How can a small protein hold on to a surface of strands and loops where arginines and aspartates crowd around a few hydrophobic side chains? Covering such a site costs the charged groups their water, and the binder has to offer something in return.

The target is a thermonuclease family protein from Paracoccus, possibly just one domain of it: MPTEVAAPATPSRFDFAGQVTRVVDGDTFWINGQRSRVRVWGLDAPEIGNAGGSTATAQLAGLVSGHSVQCRMRDVDRYGRIVGQCWLPDGRDIAATMMISSGTAREYCRFSGNYYGTC

The starting design is a 67-residue minibinder: QEPEPEFPDLALFRFFLEFAARVLARSKRILASGEPPEPGEQSAAEIARLERKHARYLAFFRRKEAQ

Structure prediction before any mutation:
């Protein structure tokens, strides 16, 4: 039986929003109007210098670059990144979409608690 | 032992502490309301974890601010 990614609907309220201005790697980007990076909650992508990292980065960039995203803050990490669950204008959860489409990014099960159903 | 925060500067650190406090207050109100959670709402366990982290980061921030 294939593993299905549980893609949540868009919430009625968000904590922050902005246009994506730069993708750092497969789970981290900058948005206009934020003073720190946004790390995608529940998503674990290979680092840009590791196997699969360039692919994951390109896939996130193709998904989000130039679009406004709307996010809920779920955490802040020790580096000052906002750890956010974010949605595209068409209503797709960014983490879920990456898990479905990238082939290299996976659910970050330690932190997500199987929220997306792939652990 | 959880590692200490490595925020780039104190102004950003203060901003995040204030932002996290607002999110926690909202999440606690929603949890207490009994309404079904929307996508992105924190569980009780997530709220408790973030609250402990916020308290630890706030204590660290206050020590740095006093220097």
């Amino acid at each position: 039986m294939p593993t299905e990614v549980a893609a949540p609907a868009t919430p009625s309220r968000f904590d922050f929003a902005g246009q994506v201005t730069r993708v750092v790697d497969g789970d981290t980007f900058w948005i206009n109007g934020q003073r720190s990076r946004v790390r995608v909650w529940g998503l674990d992508a290979p680092e840009i210098g590791n196997a699969g990292g360039s692919t994951a980065t390109a896939q996130l960039a193709g998904l989000v670059s130039g679009h406004s995203v709307q996010c809920r803050m779920r955490d802040v990490d020790r580096y000052g990144r906002i750890v956010g669950q974010c949605w595209l204008p068409d209503g797709r959860d960014i983490a879920a979409t990456m898990m479905i489409s990238s082939g290299t990014a996976r659910e970050y099960c330690r932190f997500s608690g199987n929220y997306y159903g792939t652990c | 032992q959880e590692p200490e925060p490595e925020f780039p500067d104190l102004a950003l650190f203060r901003f995040f502490l204030e932002f996290a406090a607002r999110v926690l207050a909202r999440s606690k109100r929603i949890l207490a309301s009994g309404e079904p959670p929307e996508p992105g709402e924190q569980s009780a366990a997530e709220i408790a974890r973030l609250e402990r982290k916020h308290a630890r980061y706030l204590a660290f921030f206050r020590r740095k601010e006093a220097q």

All structures and binding effects here are computed rather than measured, and may be mistaken. Each variant is compared with the parent sequence, the best design so far. Mutated residues are the binder's, and the partners they touch are the target's.

Problem. Glu4, in the binder's opening loop, hydrogen-bonds through its backbone to target Arg78. Would the Glu4→Arg variant bind more weakly than the parent sequence, or more strongly?

Solution. More weakly, the prediction says. Arg4 loses the bond and only grazes Arg78. A positive charge may be unwelcome here, at least in this version of the loop.

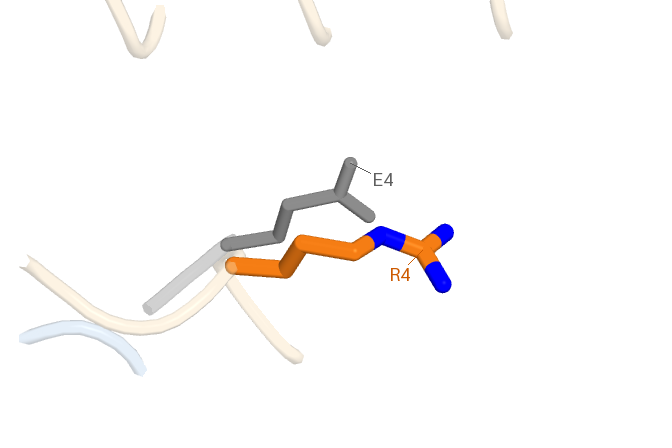
Glu4→Arg, with the old side chain gray and the new one orange; target residues, blue in these close-ups, are too distant to appear. Here and below, any dashes link polar atoms that lie close in one sampled model; some don't hold up in repeat predictions, and the text doesn't count them.

Problem. Loop residue Phe7 rests on target Gly80, and Ile30 in the first helix brushes target Arg13. Does binding fall after Phe7→Leu/Ile30→Tyr?

Solution. Yes, predicted binding falls. Both replacements keep the same contacts, which leaves the decline unexplained and neither mutation singled out.

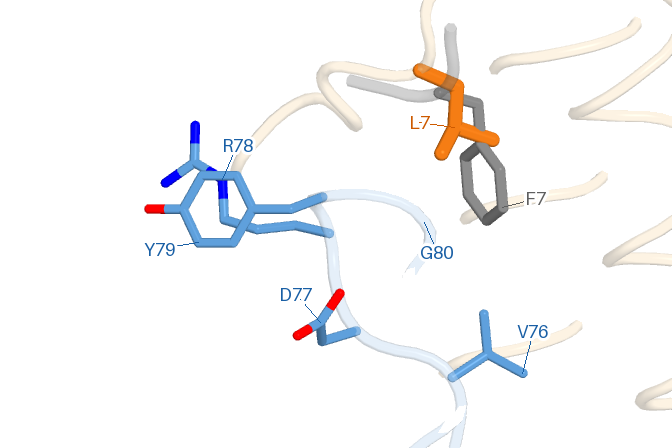
Phe7→Leu beside target residues Val76 through Gly80.

Problem. In the first helix, Ala20 lightly touches target Met73 and Val23 packs against it. Is Ala20→Lys/Val23→His a better binder than the parent sequence?

Solution. No, it is expected to be poorer. Lys20 pairs with Asp75 and lies against Val76, while His23 keeps the packing and hydrogen-bonds to Met73's backbone. However, binder Phe16 and Phe19 lose some packing. Polar groups on this hydrophobic patch may cost more than their bonds repay.

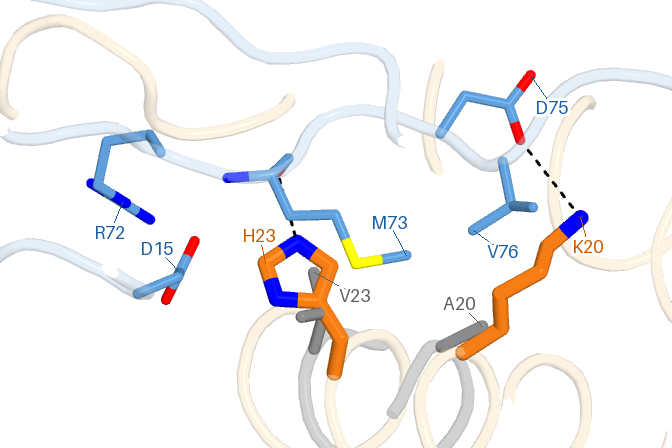
Ala20→Lys/Val23→His near target Arg72, Met73, Asp75 and Val76.

Problem. Leu12 in the first helix leans on target Arg35, and Gly40 in the connecting loop skims several target residues, including Arg72 and Trp87. Would Leu12→Asn/Gly40→Ala weaken binding or strengthen it?

Solution. Probably neither, as the predictions are roughly equal. Asn12 hydrogen-bonds to Arg35, and Ala40 packs against Arg72 and Trp87, its backbone bonding to the former. Binder Glu38 loses its bonds to target Ser12, so gains and losses may cancel.

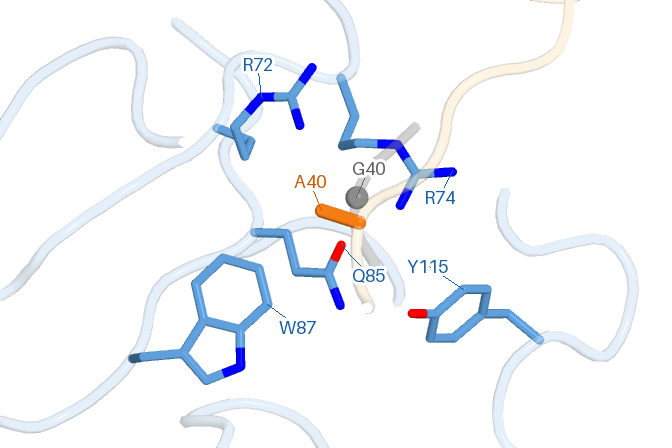
Gly40→Ala among target Arg72, Arg74, Gln85, Trp87 and Tyr115.

Problem. Glu4 has its backbone bond to target Arg78, and Glu46 in the second helix forms a salt bridge with target Arg74. Does binding drop with Glu4→Tyr/Glu46→Asp?

Solution. No, computed binding stays level. Tyr4 hardly reaches Arg78, and the shorter Asp46 finds no lasting partner. A new salt bridge from binder Glu35 to target Arg13 may compensate.

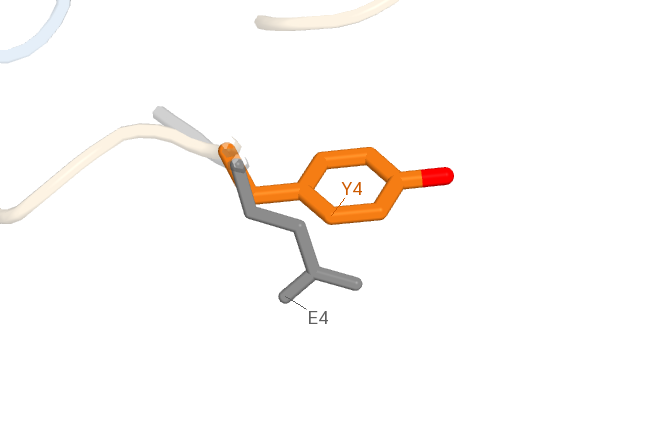
Glu4→Tyr, with no target residue near enough to draw.

Problem. Ala20 only brushes target Met73. Does Ala20→Thr make a better binder?

Solution. No, the two are predicted to be on par. Thr20 does pack against Met73, but apparently adds too little surface to matter. The starting design remains the parent sequence.

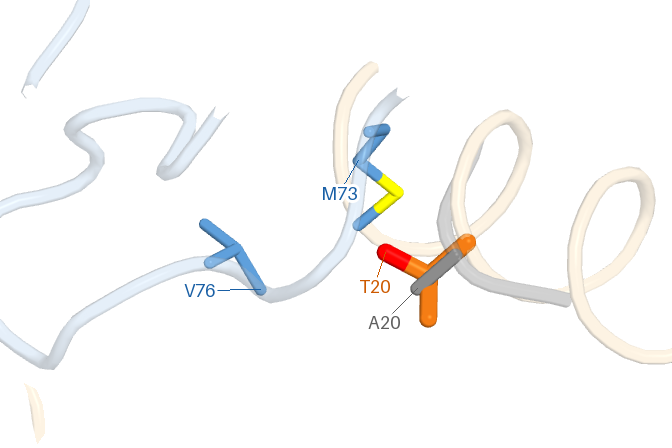
Ala20→Thr beside target Met73 and Val76.

Problem. Loop residue Glu6 holds target Arg78 by a salt bridge and a backbone-to-backbone hydrogen bond, and rests on target Tyr79. Pro37, in the connecting loop, has no steady partner. Would Glu6→Asp/Pro37→Ala bind more weakly or more strongly?

Solution. More strongly, by prediction, and this becomes the parent sequence. Asp6 gives up the salt bridge but keeps its other contacts, and binder Phe7 now packs against Arg78. Ala37 still has no partner. The loop may seat better, though neither mutation can be credited alone.

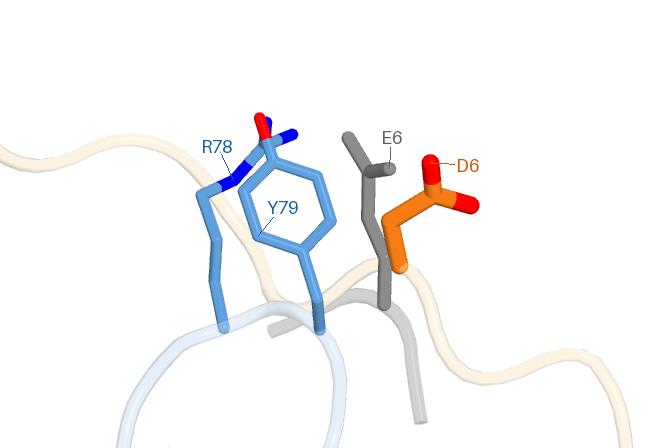
Glu6→Asp next to target Arg78 and Tyr79.

Problem. Pro5, in the opening loop, grazes target Arg78. Does Pro5→Tyr reduce binding?

Solution. Yes, modelled binding declines. Tyr5 also just grazes Arg78, but binder Pro3 and Glu4 lose their hold on it. Proline's rigid ring probably positions its neighbors.

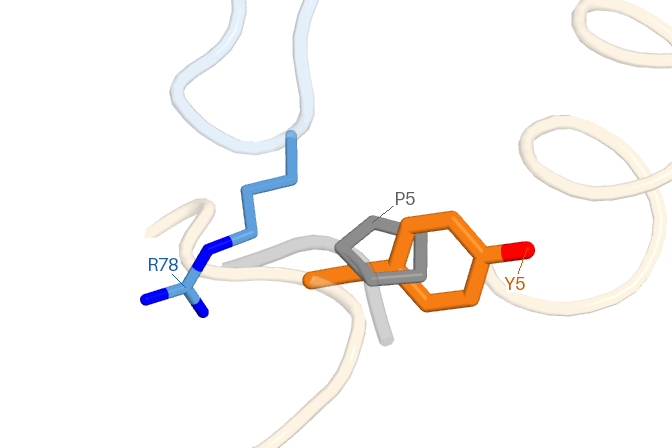
Pro5→Tyr near target Arg78.

Problem. Phe7 now covers target Arg78, Tyr79 and Gly80. Arg26, in the first helix, pairs with target Asp15 but sits near the like charge of target Arg72. Is Phe7→Leu/Arg26→Ile an improvement?

Solution. No, it is a poorer binder in the prediction. Leu7 keeps Tyr79 and Gly80 but misses Arg78, and Ile26 makes no steady contact. Either loss could outweigh the relief from repulsion.

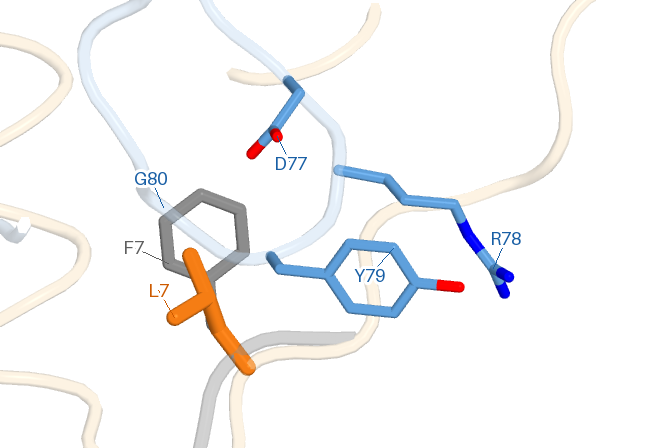
Phe7→Leu beside target Asp77, Arg78, Tyr79 and Gly80.

Problem. Phe7 lies over that same target loop. Would Phe7→Val alone bind more weakly or more strongly?

Solution. More weakly, according to the calculation. Val7 retains Tyr79 and Gly80 but cannot reach Arg78. This isolates position 7 and suggests that a broad aromatic face suits it better than a smaller aliphatic group, consistent with both leucine variants.

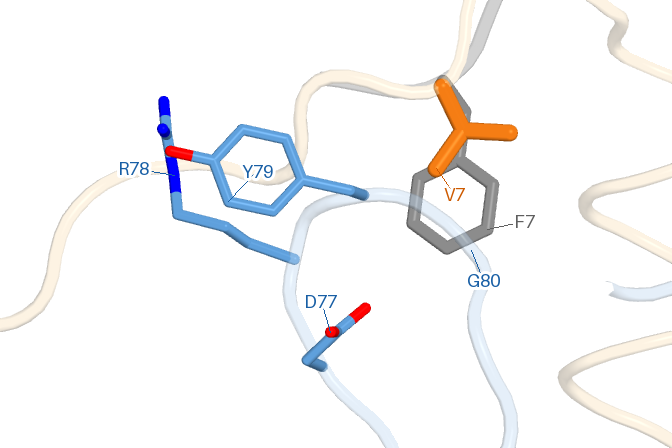
Phe7→Val beside target Asp77, Arg78, Tyr79 and Gly80.

Problem. Leu50, in the second helix, packs against target Asp75. Does binding go down with Leu50→Lys?

Solution. Yes, it is predicted to. Lys50 keeps that packing and hydrogen-bonds to Arg74's backbone, but brings its charge close to that arginine's. Binder Phe7, Phe15 and Phe16 lose contacts while binder Phe13 gains some, so repulsion may be shifting the fit.

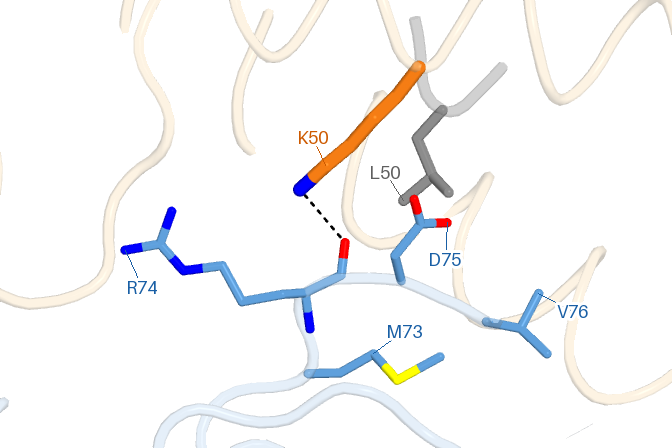
Leu50→Lys along target Met73, Arg74, Asp75 and Val76.

Problem. In this parent sequence, Gly40's backbone hydrogen-bonds to target Gln85. Is Gly40→Gln the better binder?

Solution. No, their computed binding is comparable. Gln40 trades that bond for one to Ala9's backbone and packs against Pro8, Pro11 and Trp87. Binder Pro39 loses Pro11 and Trp87, so the glutamine seems largely to take over its neighbor's job.

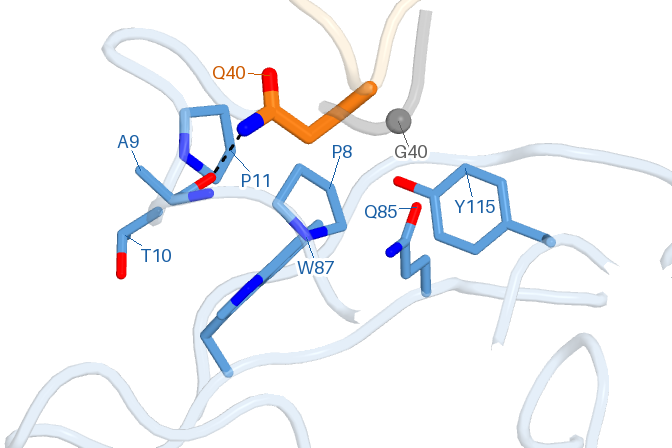
Gly40→Gln among target Pro8, Ala9, Pro11, Gln85 and Trp87.

Problem. Ala20 now packs against target Met73. Would Ala20→Phe weaken binding or strengthen it?

Solution. The prediction is stronger binding, and the mutation joins the parent sequence. Phe20 spans Met73 and Val76. It plausibly succeeds by covering more hydrophobic surface than threonine, without lysine's charge.

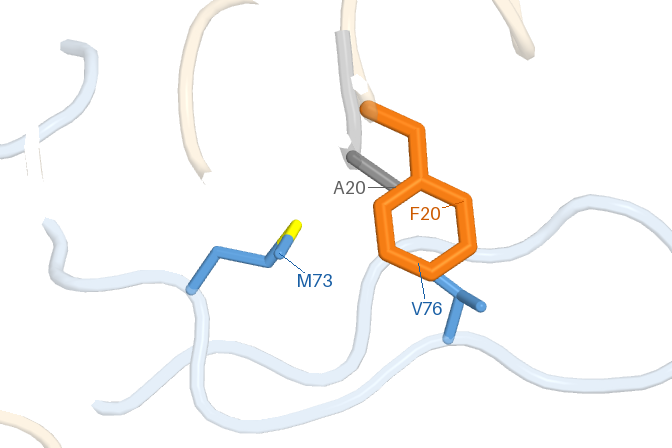
Ala20→Phe against target Met73 and Val76.

Problem. Glu4 still bonds through its backbone to target Arg78. Does Glu4→Arg lower binding in the current parent sequence?

Solution. No, predicted binding rises, and Arg4 is carried forward. This time the backbone bond survives. Binder Arg26 gains contacts with target Ser12 and Arg13, and binder Tyr57 bonds to target Asp77's backbone, while binder Glu38 releases Pro11 and Ser12. The intervening mutations evidently change how arginine is accommodated, so simple charge repulsion cannot account for both results.

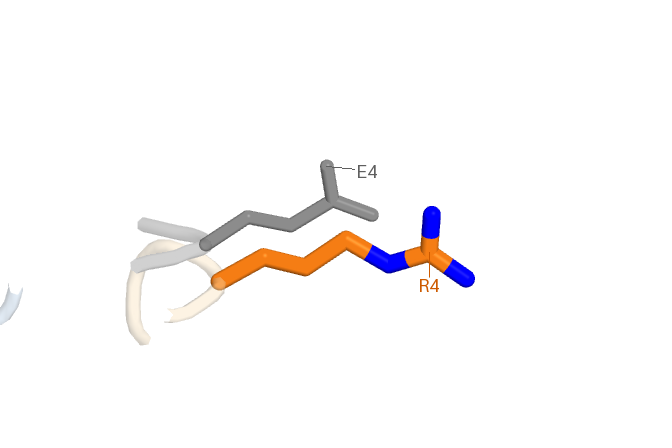
Glu4→Arg, with no target residue within drawing range.

Problem. Arg4 now makes the backbone bond to target Arg78. Does Arg4→Asp give a better binder?

Solution. No, a poorer one is expected. Asp4 scarcely touches Arg78 despite their opposite charges, binder Asp6 leaves target Tyr79, and Arg26 loses its recent gains. Position 4 seems to act through the loop's placement rather than through charge pairing.

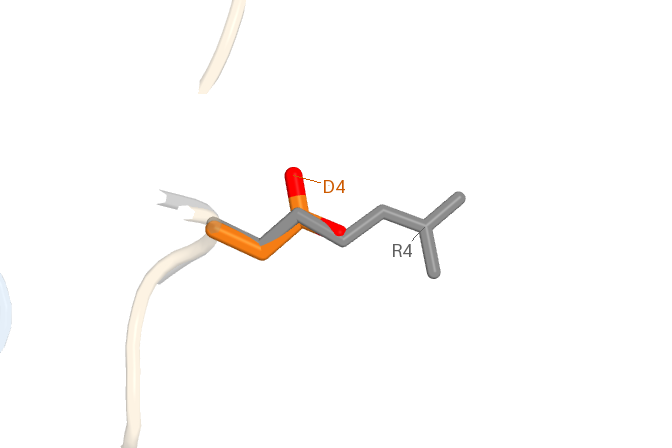
Arg4→Asp, with no target residue close enough to show.

Problem. Pro5 still only skims target Arg78. Would Pro5→Tyr bind more weakly or more strongly in this background?

Solution. Far more weakly, by prediction. Tyr5 merely brushes Arg78, Tyr79 and Gly80. The backbone pairing with Arg78 passes from binder Asp6 to Arg4, which ends up near a like charge, and binder Pro3 loses its packing. Without proline, the loop apparently slips out of register.

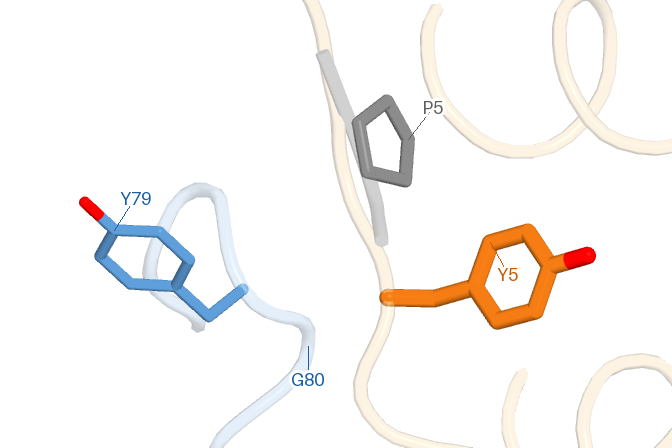
Pro5→Tyr near target Tyr79 and Gly80, with the old binder laid onto the new pose.

The best design carries Glu4→Arg/Glu6→Asp/Ala20→Phe/Pro37→Ala. It is predicted to bind far better than the starting design, with a confidently modelled interface.

Its sequence is: QEPRPDFPDLALFRFFLEFFARVLARSKRILASGEPAEPGEQSAAEIARLERKHARYLAFFRRKEAQ

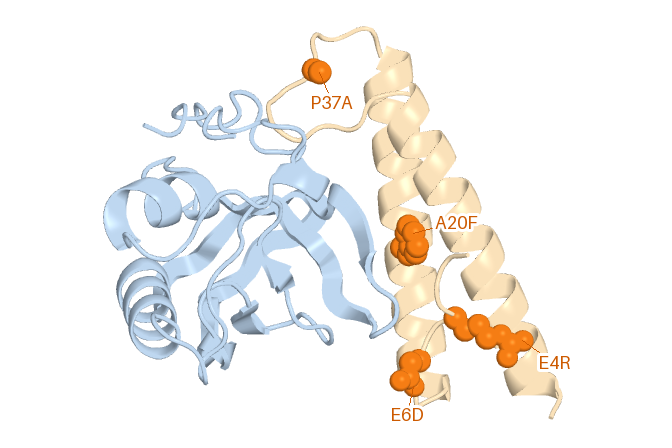
The final complex, with the target pale blue, the binder pale orange and the side chains that differ from the start as orange spheres.

For this target, the predictions favor a hydrophobic first helix, with binder Phe16, Phe19, Phe20 and Val23 covering the patch around target Met73, Val76 and Ile82. Position 20 does best with a large nonpolar ring. The opening loop needs proline at 5 and phenylalanine at 7, with the backbones of Arg4 and Asp6 bonding to target Arg78, although arginine's benefit depends on the surrounding sequence.

Polar groups complete the modelled interface. Binder Arg26 pairs with target Asp15, binder Glu38, Glu41 and Glu46 meet target Arg13, Arg72 and Arg74, and binder Arg49 and Lys53 meet target Asp75, though none was mutated on its own. The predictions argue against shrinking Phe7, replacing Pro5 with tyrosine, putting lysine at 50 near target Arg74, or making positions 20 and 23 polar together, even when new hydrogen bonds or salt bridges result.